Interviewer: The target is pyridoxamine 5'-phosphate oxidase from Anaerosporobacter, possibly just one domain of it: MGQNCERTLTPDEIIWVLDRTNICRLGVAEDNQPFVLPMFYTYCANPDQITFRLLSRTNGLKMRCISVNGLVCIEVDIPVNGGFASVIGFGNAIIRCIGVDDCYNRRDEIEVCVFDITGRFYPSCL

The starting design is a 91-residue minibinder: SAEDILTQMFQAVSNKLKAEGKIPTLKEAEKKVEKYYKKFKKKIKEEIGDEELLKEFESAFKVFKPYIVKLFANGNLDAIQFGALLAGYND

Modelled complex:
Amino acid sequence: MGQNCERTLTPDEIIWVLDRTNICRLGVAEDNQPFVLPMFYTYCANPDQITFRLLSRTNGLKMRCISVNGLVCIEVDIPVNGGFASVIGFGNAIIRCIGVDDCYNRRDEIEVCVFDITGRFYPSCL
Amino acid sequence: SAEDILTQMFQAVSNKLKAEGKIPTLKEAEKKVEKYYKKFKKKIKEEIGDEELLKEFESAFKVFKPYIVKLFANGNLDAIQFGALLAGYND
């Protein structure tokens, strides 16, 4: 990726970026008020679908937002040689119970089925 | 709280990795994280003596261990950022 010019990432380069971190920024909204939170993620990809899985507590701001409006945004970025790479995905979020912990607290995750994803490389000017 | 102790453990591992000066593999990171987890469990048992806190710490570690290991293997040593990720998890 160390290019002189800003450019669009290929699908393989998007996957390369997603493999190199487990940190994203999740965008949610309540009554047109946006919120952005840092989140841990895993993801899976098949020919037609990228799906993010975000670790989250059962209750809270993002769960309230998603329960009313499942349209969300995910941003992932990393430094690369000569600049940085950024991936932005738009998707539909649903809340899934993934089990109960050793203290019998419900464990949830946010599943984001991506319907639009793009990546960009931005060269360093400094 | 259990998450505060987990963050303290993260900082301790991060300080050790900074001193070593190399980005660990996943296997090396996991080994280091497990070593410090055992140290912090012992500290809770022997110095604090709070059984409920110990159970909470063990539960938190099970949840966050794979993410912590991946952060270190990716060269992410910032405990303030780890704290923000815990806040995002809790928000």
């Amino acid at each position: 990726m160390g290019q002189n010019c800003e450019r669009t990432l290929t699908p393989d380069e998007i996957i390369w970026v997603l493999d190199r971190t487990n940190i994203c920024r999740l965008g949610v909204a309540e009554d047109n008020q946006p919120f952005v939170l840092p989140m841990f993620y895993t993801y899976c990809a098949n020919p037609d679908q990228i799906t993010f899985r975000l670790l989250s507590r059962t209750n809270g701001l993002k769960m309230r937002c998603i329960s009313v409006n499942g349209l969300v945004c995910i941003e992932v970025d990393i430094p690369v040689n000569g600049g940085f790479a950024s991936v932005i995905g738009f998707g539909n979020a649903i809340i899934r119970c993934i089990g109960v912990d050793d203290c019998y607290n419900r464990r949830d995750e946010i599943e984001v089925c991506v319907f639009d994803i793009t990546g960009r490389f931005y060269p360093s000017c400094l | 709280s259990a998450e505060d102790i987990l963050t303290q453990m993260f900082q301790a591992v991060s300080n050790k990795l900074k001193a070593e000066g190399k980005i660990p593999t996943l296997k090396e990171a996991e080994k280091k994280v497990e070593k410090y987890y055992k140290k912090f469990k012992k500290k809770i048992k022997e110095e604090i003596g709070d059984e409920e806190l110990l159970k909470e710490f063990e539960s938190a570690f099970k949840v966050f261990k794979p993410y912590i290991v991946k952060l270190f293997a990716n060269g992410n040593l910032d405990a303030i950022q780890f704290g923000a990720l815990l806040a995002g998890y809790n928000d």

Where do they meet?

Designer: Mainly the binder's third and fourth helices lie across nonpolar strand residues of the target, including I23, P38 and F40, and the nearby loop residue L55. Around these sit the target's polar D19, R20, N22, R57, K62 and R107. Every structure and every shift in binding here comes from computation, not experiment.

Interviewer: Binder L85, in helix 4, rests against target I23, P38, M39 and F40. What does L85P do?

Designer: Predicted binding is weaker. The pose shifts, and proline only grazes target F40. It probably both disturbs the helix and leaves the nonpolar patch uncovered.

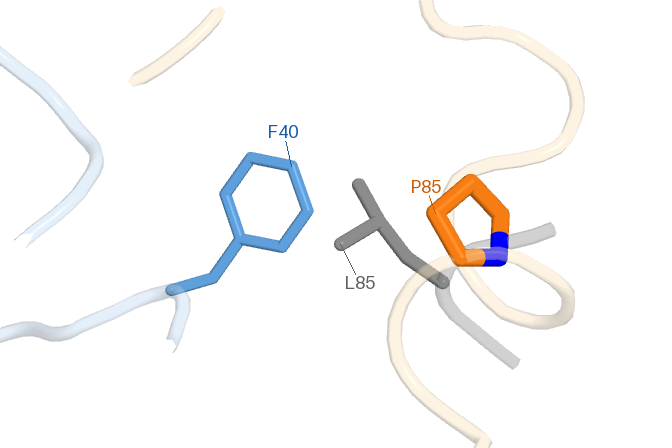
L85P near target F40, with the old binder overlaid on the new pose; old side chains are gray, new ones orange and target residues blue. Throughout, dashed lines are the polar contacts of just the one model drawn; a bond that most other predictions lack is treated as absent in the text.

Interviewer: Binder K70, in helix 3, hydrogen-bonds to the backbone of target D19 and lies against N22. How does K70F fare?

Designer: It ranks worse. The ring lies along target R20, T21 and N22, but cannot make lysine's hydrogen bond, which may be the cost. Binder Y67 also loses its backbone hydrogen bond to target N22.

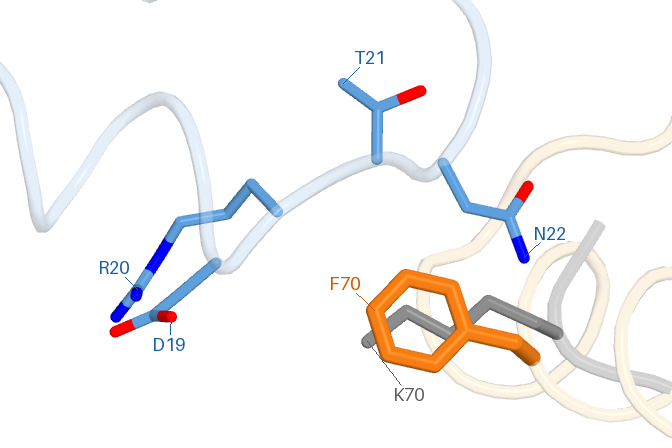
K70F with target D19, R20, T21 and N22.

Interviewer: Back at the leucine on the target's nonpolar patch, what about L85I?

Designer: The candidate underperforms in silico. Isoleucine reaches the same target residues, but binder Y89 loses a backbone hydrogen bond to target K62, and binder D91 leaves target L37. Branching next to the backbone may seat the helix differently.

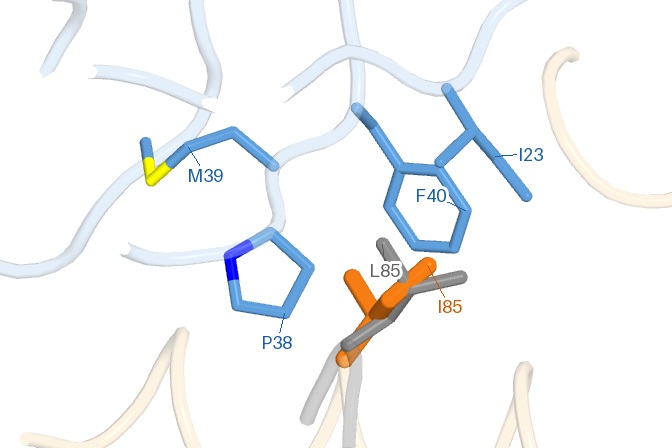
L85I with target I23, P38, M39 and F40.

Interviewer: Binder A84, in helix 4, just brushes target P38. And A84G?

Designer: The predicted effect is negative. Glycine brushes the same residue, so the contacts offer no explanation. Its flexibility may make the helix less stable.

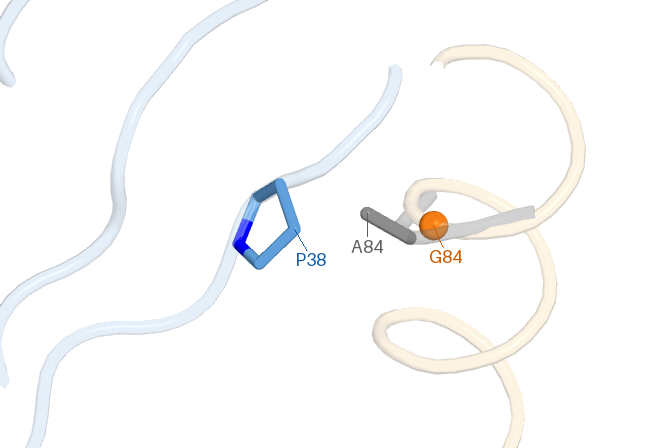
A84G beside target P38.

Interviewer: L85F puts an aromatic ring where leucine meets target I23, P38, M39 and F40. What happens?

Designer: Predicted binding is far weaker, and no reliable pose emerges. The rigid ring is probably too bulky for the space.

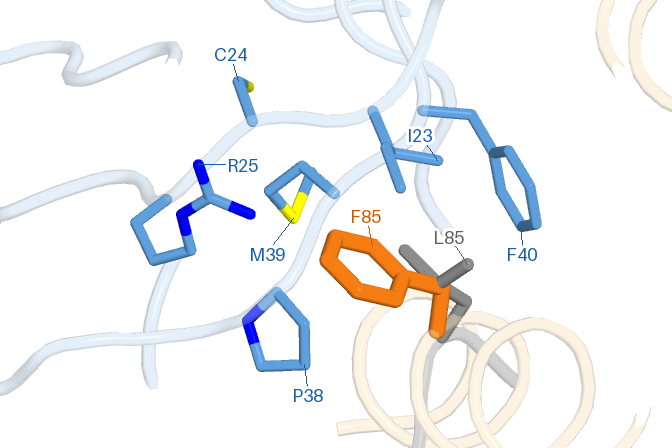
L85F with target I23, C24, R25, P38, M39 and F40.

Interviewer: How about K70I, replacing the lysine that bonds to target D19?

Designer: It is predicted to diminish binding. Isoleucine touches target N22 and F40, but the D19 bond disappears, and binder F64 loses contact with F40. Both nonpolar replacements suggest that lysine's polar tip matters.

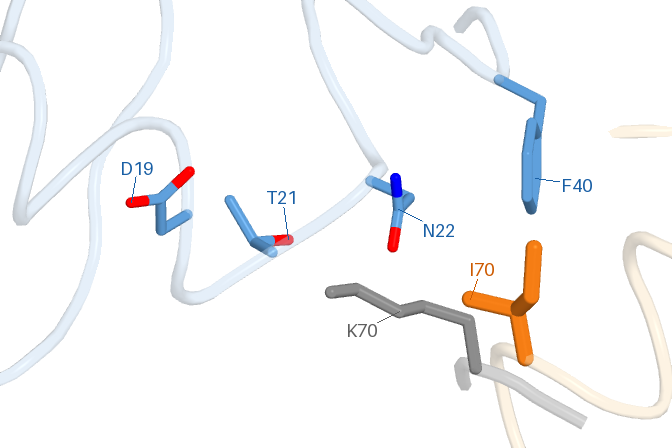
K70I with target D19, T21, N22 and F40.

Interviewer: And L85Y, at the leucine covering target I23, P38, M39 and F40?

Designer: That ranks far worse, with no dependable pose. As with phenylalanine, crowding is the likely cause, and the hydroxyl may be hard to accommodate too.

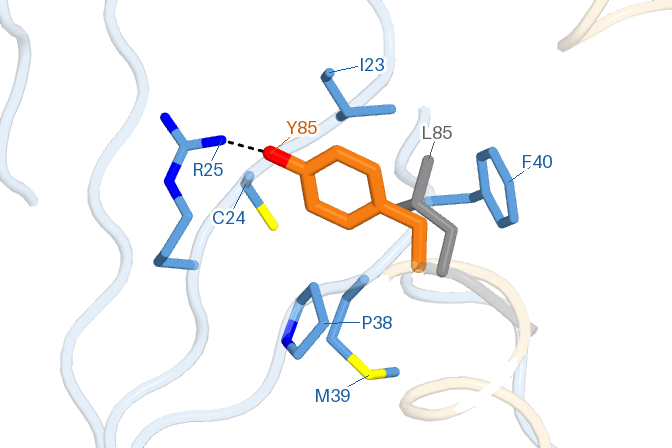
L85Y with target I23, C24, R25, P38, M39 and F40.

Interviewer: Binder V63, in helix 3, leans on target L55 and R107. What comes of V63I?

Designer: Predicted binding is stronger, and this candidate becomes the current lead. Isoleucine keeps both partners, and its extra carbon plausibly fills the space better. Elsewhere, binder Q81 gains contact with target I23, while binder S59 loses its hydrogen bond to target D101.

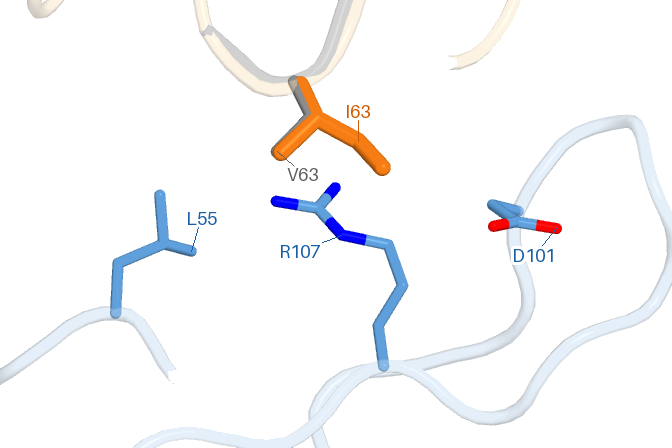
V63I with target L55, D101 and R107.

Interviewer: Next door, binder F64 sits against target F40 and L55. With I63 in place, what does F64H do?

Designer: The predicted effect is strongly negative, and the binder has no trustworthy placement. Histidine is smaller and more polar, so it probably suits these oily partners poorly.

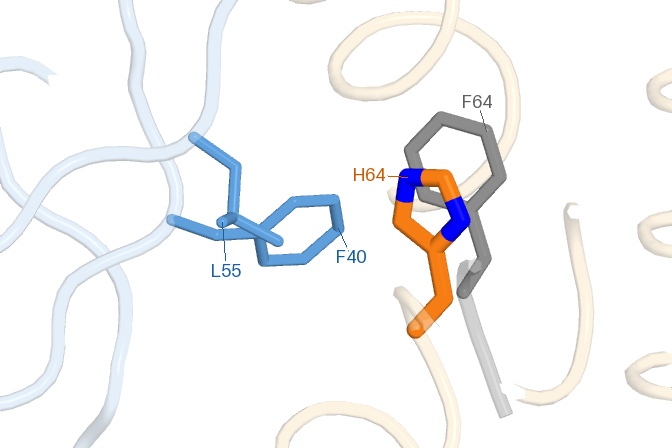
F64H with target F40 and L55.

Interviewer: What if that phenylalanine, against the same pair, is swapped by F64W?

Designer: It underperforms the current lead in silico. Tryptophan keeps target L55 but loses F40, and binder I63 comes off L55. The position seems to need a ring that is both nonpolar and no larger than phenylalanine's.

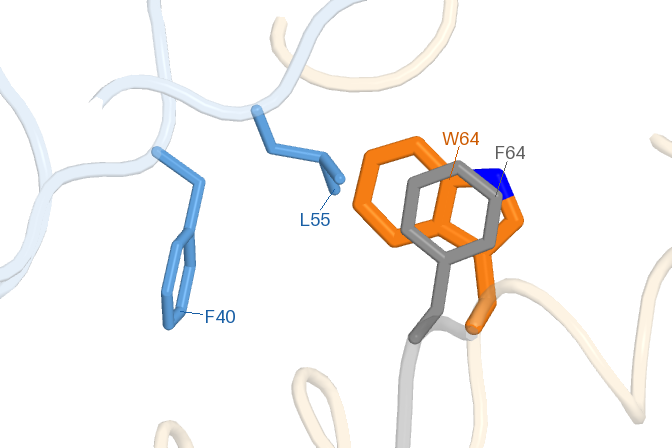
F64W with target F40 and L55.

Interviewer: In the current lead, the binder's own K62, in helix 3, forms a salt bridge with target D102. What about K62E?

Designer: Predicted binding is weaker. Glutamate makes no lasting contact with the target, presumably because reversing the charge turns attraction to D102 into repulsion.

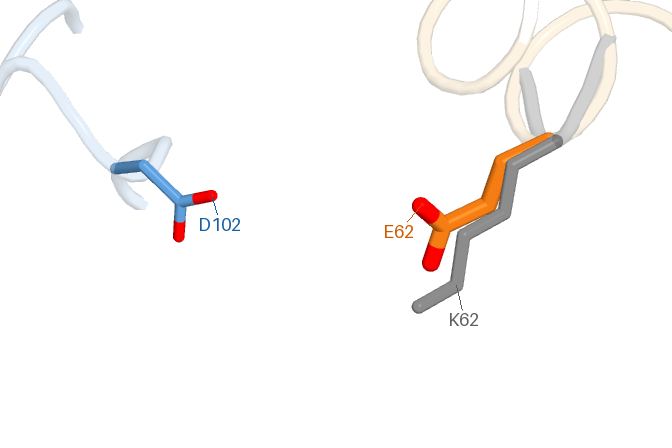
Binder K62E near target D102.

Interviewer: Binder G88, in helix 4, makes a backbone hydrogen bond to the target's K62. How does G88A do?

Designer: It ranks worse. The bond survives and the methyl meets target P38, though binder L71 loses target F40. Even a methyl may keep the helix from settling as closely.

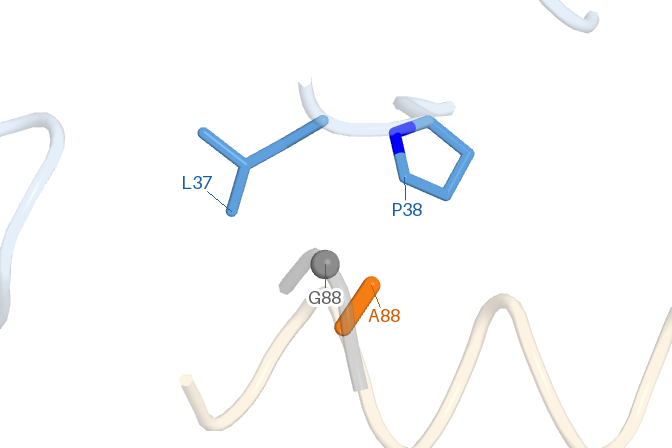
G88A with target L37 and P38.

Interviewer: Binder F82, also in helix 4, contacts target F40. And F82L?

Designer: Predicted binding is essentially unchanged, so the current lead keeps F82. Leucine still meets target F40, suggesting that this contact does not require an aromatic ring.

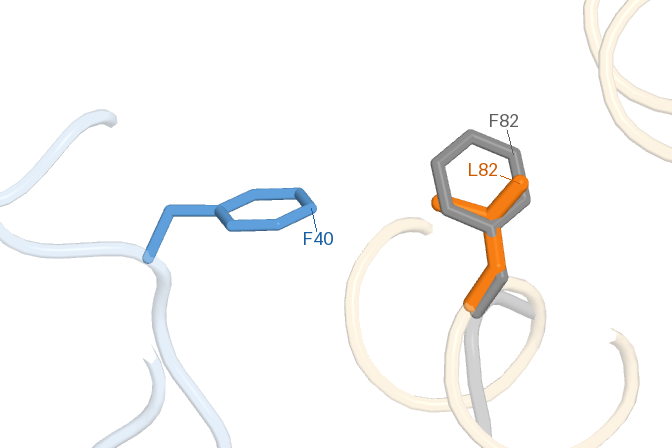
F82L beside target F40.

Interviewer: Binder L71, in helix 3, nestles against target I23 and F40. What is the outcome of L71W?

Designer: The swap is predicted to diminish binding sharply. Tryptophan touches the same pair, while binder Q81 loses target I23. The contacts hardly account for so large a drop, though the bulk may strain the fit.

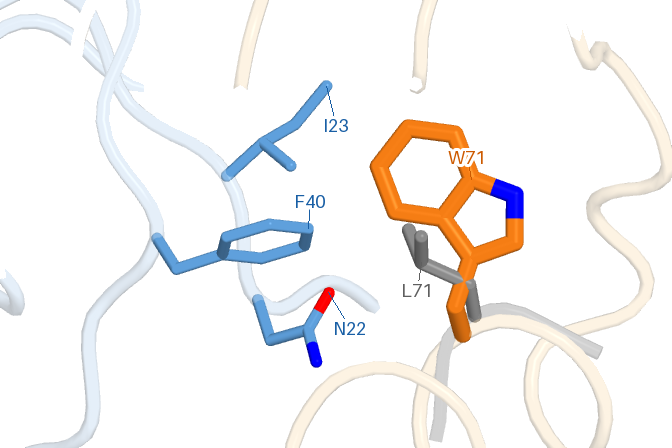
L71W with target N22, I23 and F40.

Interviewer: And L71T, at that same leucine beside target I23 and F40?

Designer: It outperforms the current lead in silico and takes its place, retaining I63. Threonine gives up the nonpolar contacts and hydrogen-bonds to target N22. A small polar side chain seems to suit this edge of the patch.

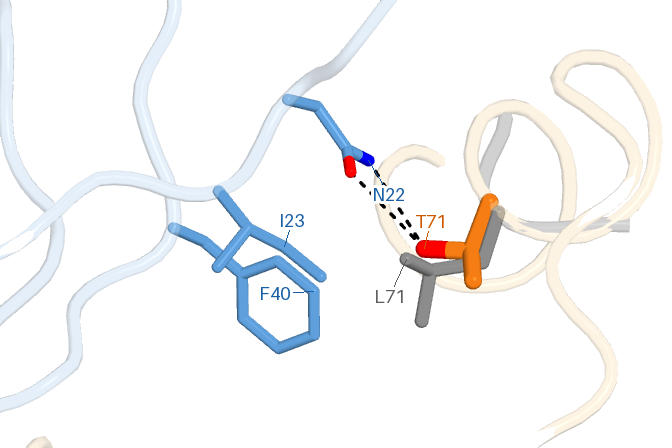
L71T with target N22, I23 and F40.

Interviewer: Binder D91, at the chain's end, touches target L37 and shares a backbone hydrogen bond with target L61. What does D91Q bring?

Designer: The predicted effect is positive, so Q91 joins I63 and T71 in the current lead. Both contacts persist, and binder I63 picks up contact with target R107. The cause is unclear, but a neutral side chain may sit more comfortably beside leucine.

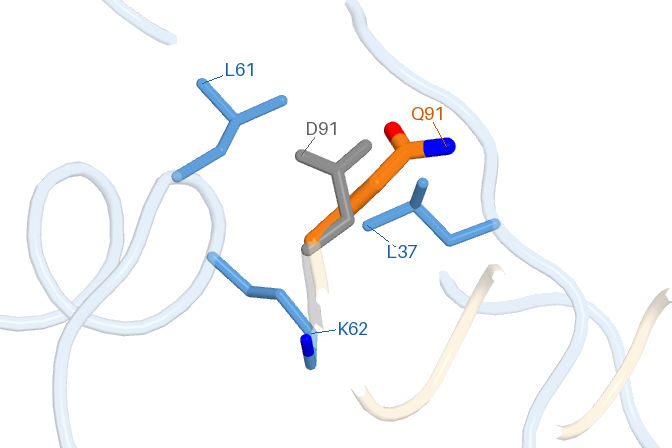
D91Q with target L37, L61 and K62.

Interviewer: Binder L85 still covers target I23, P38, M39 and F40. How does L85M compare?

Designer: It ranks about level, and leucine stays. Methionine keeps all those partners. Being flexible and unbranched, it can probably adapt to a space that suits isoleucine, proline and the aromatics less well.

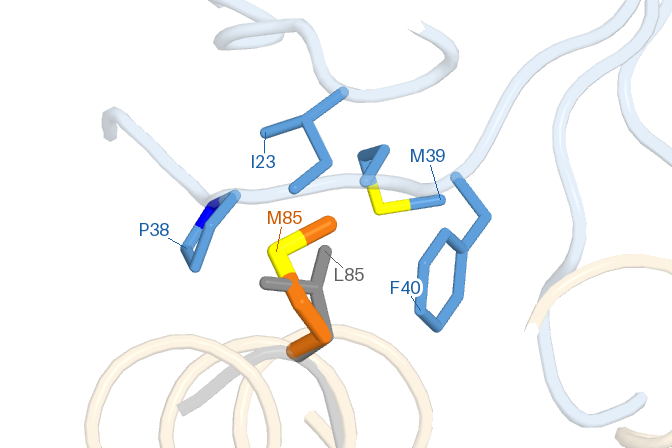
L85M with target I23, P38, M39 and F40.

Interviewer: Binder Y89, in helix 4, lies along target L55, S56 and R57, with backbone hydrogen bonds to target R57 and K62. What about Y89R?

Designer: Predicted binding is much weaker. The pose moves, arginine only skims target L37, and binder G88 loses its bond to target K62. Losing the ring probably unseats this end of the helix, and a positive charge near target R57 may add to that.

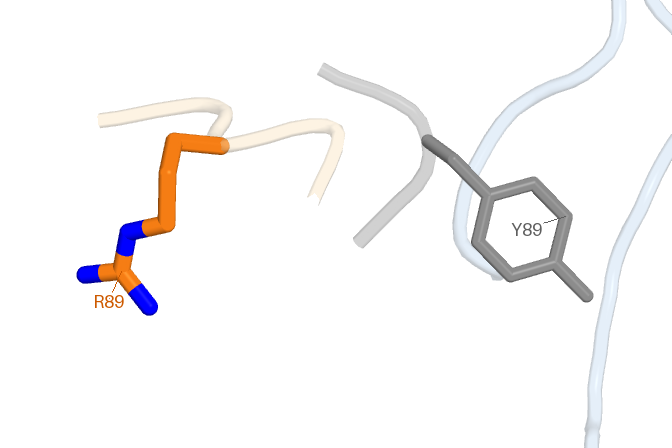
Y89R, with the old binder overlaid on the new pose and no target residue near enough to draw.

Interviewer: And Y89L, replacing that tyrosine along the target's L55 to R57 loop?

Designer: It underperforms heavily in silico. Leucine holds no consistent target contact, and binder G88 again loses its bond. Since a neutral replacement also fares badly, the likely common cause is the loss of tyrosine's broad ring, which may position the backbone for hydrogen bonding.

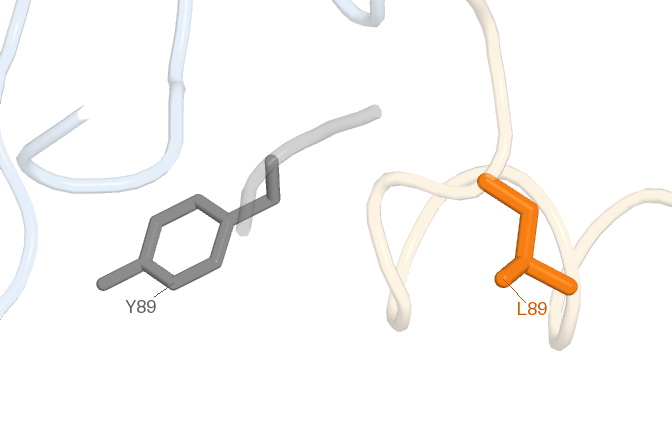
Y89L, with the old binder overlaid on the new pose and no target residue within drawing range.

Interviewer: Which design comes out best overall?

Designer: The one carrying V63I, L71T and D91Q. It ranks far better than the start, and its interface is predicted with confidence. Its sequence is: SAEDILTQMFQAVSNKLKAEGKIPTLKEAEKKVEKYYKKFKKKIKEEIGDEELLKEFESAFKIFKPYIVKTFANGNLDAIQFGALLAGYNQ

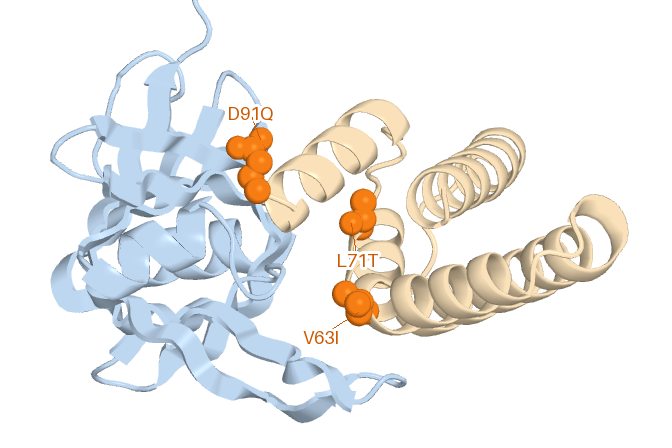
The final complex, with the target pale blue, the binder pale orange and side chains that differ from the start as orange spheres.

Interviewer: So what does this target want from a binder?

Designer: The predictions favor closely fitted nonpolar side chains over the target's I23, P38, F40 and L55. On the binder, that means leucine or methionine at 85, phenylalanine at 64, isoleucine at 63, and either phenylalanine or leucine at 82. Tyrosine at 89 appears to anchor the binder on the target's R57 loop, with glycine at 88 and alanine at 84 preferred nearby. Binder Y67 also lies on target F40 and L55, though no swap tests it.

Around the rim, they favor polar partners: binder K62 for target D102, K70 for the backbone of target D19, T71 for target N22, and neutral Q91 beside target L37. They argue against aromatics, proline or isoleucine at 85, tryptophan at 64 or 71, histidine at 64, a negative charge at 62, nonpolar replacements at 70, and trading away the ring at 89.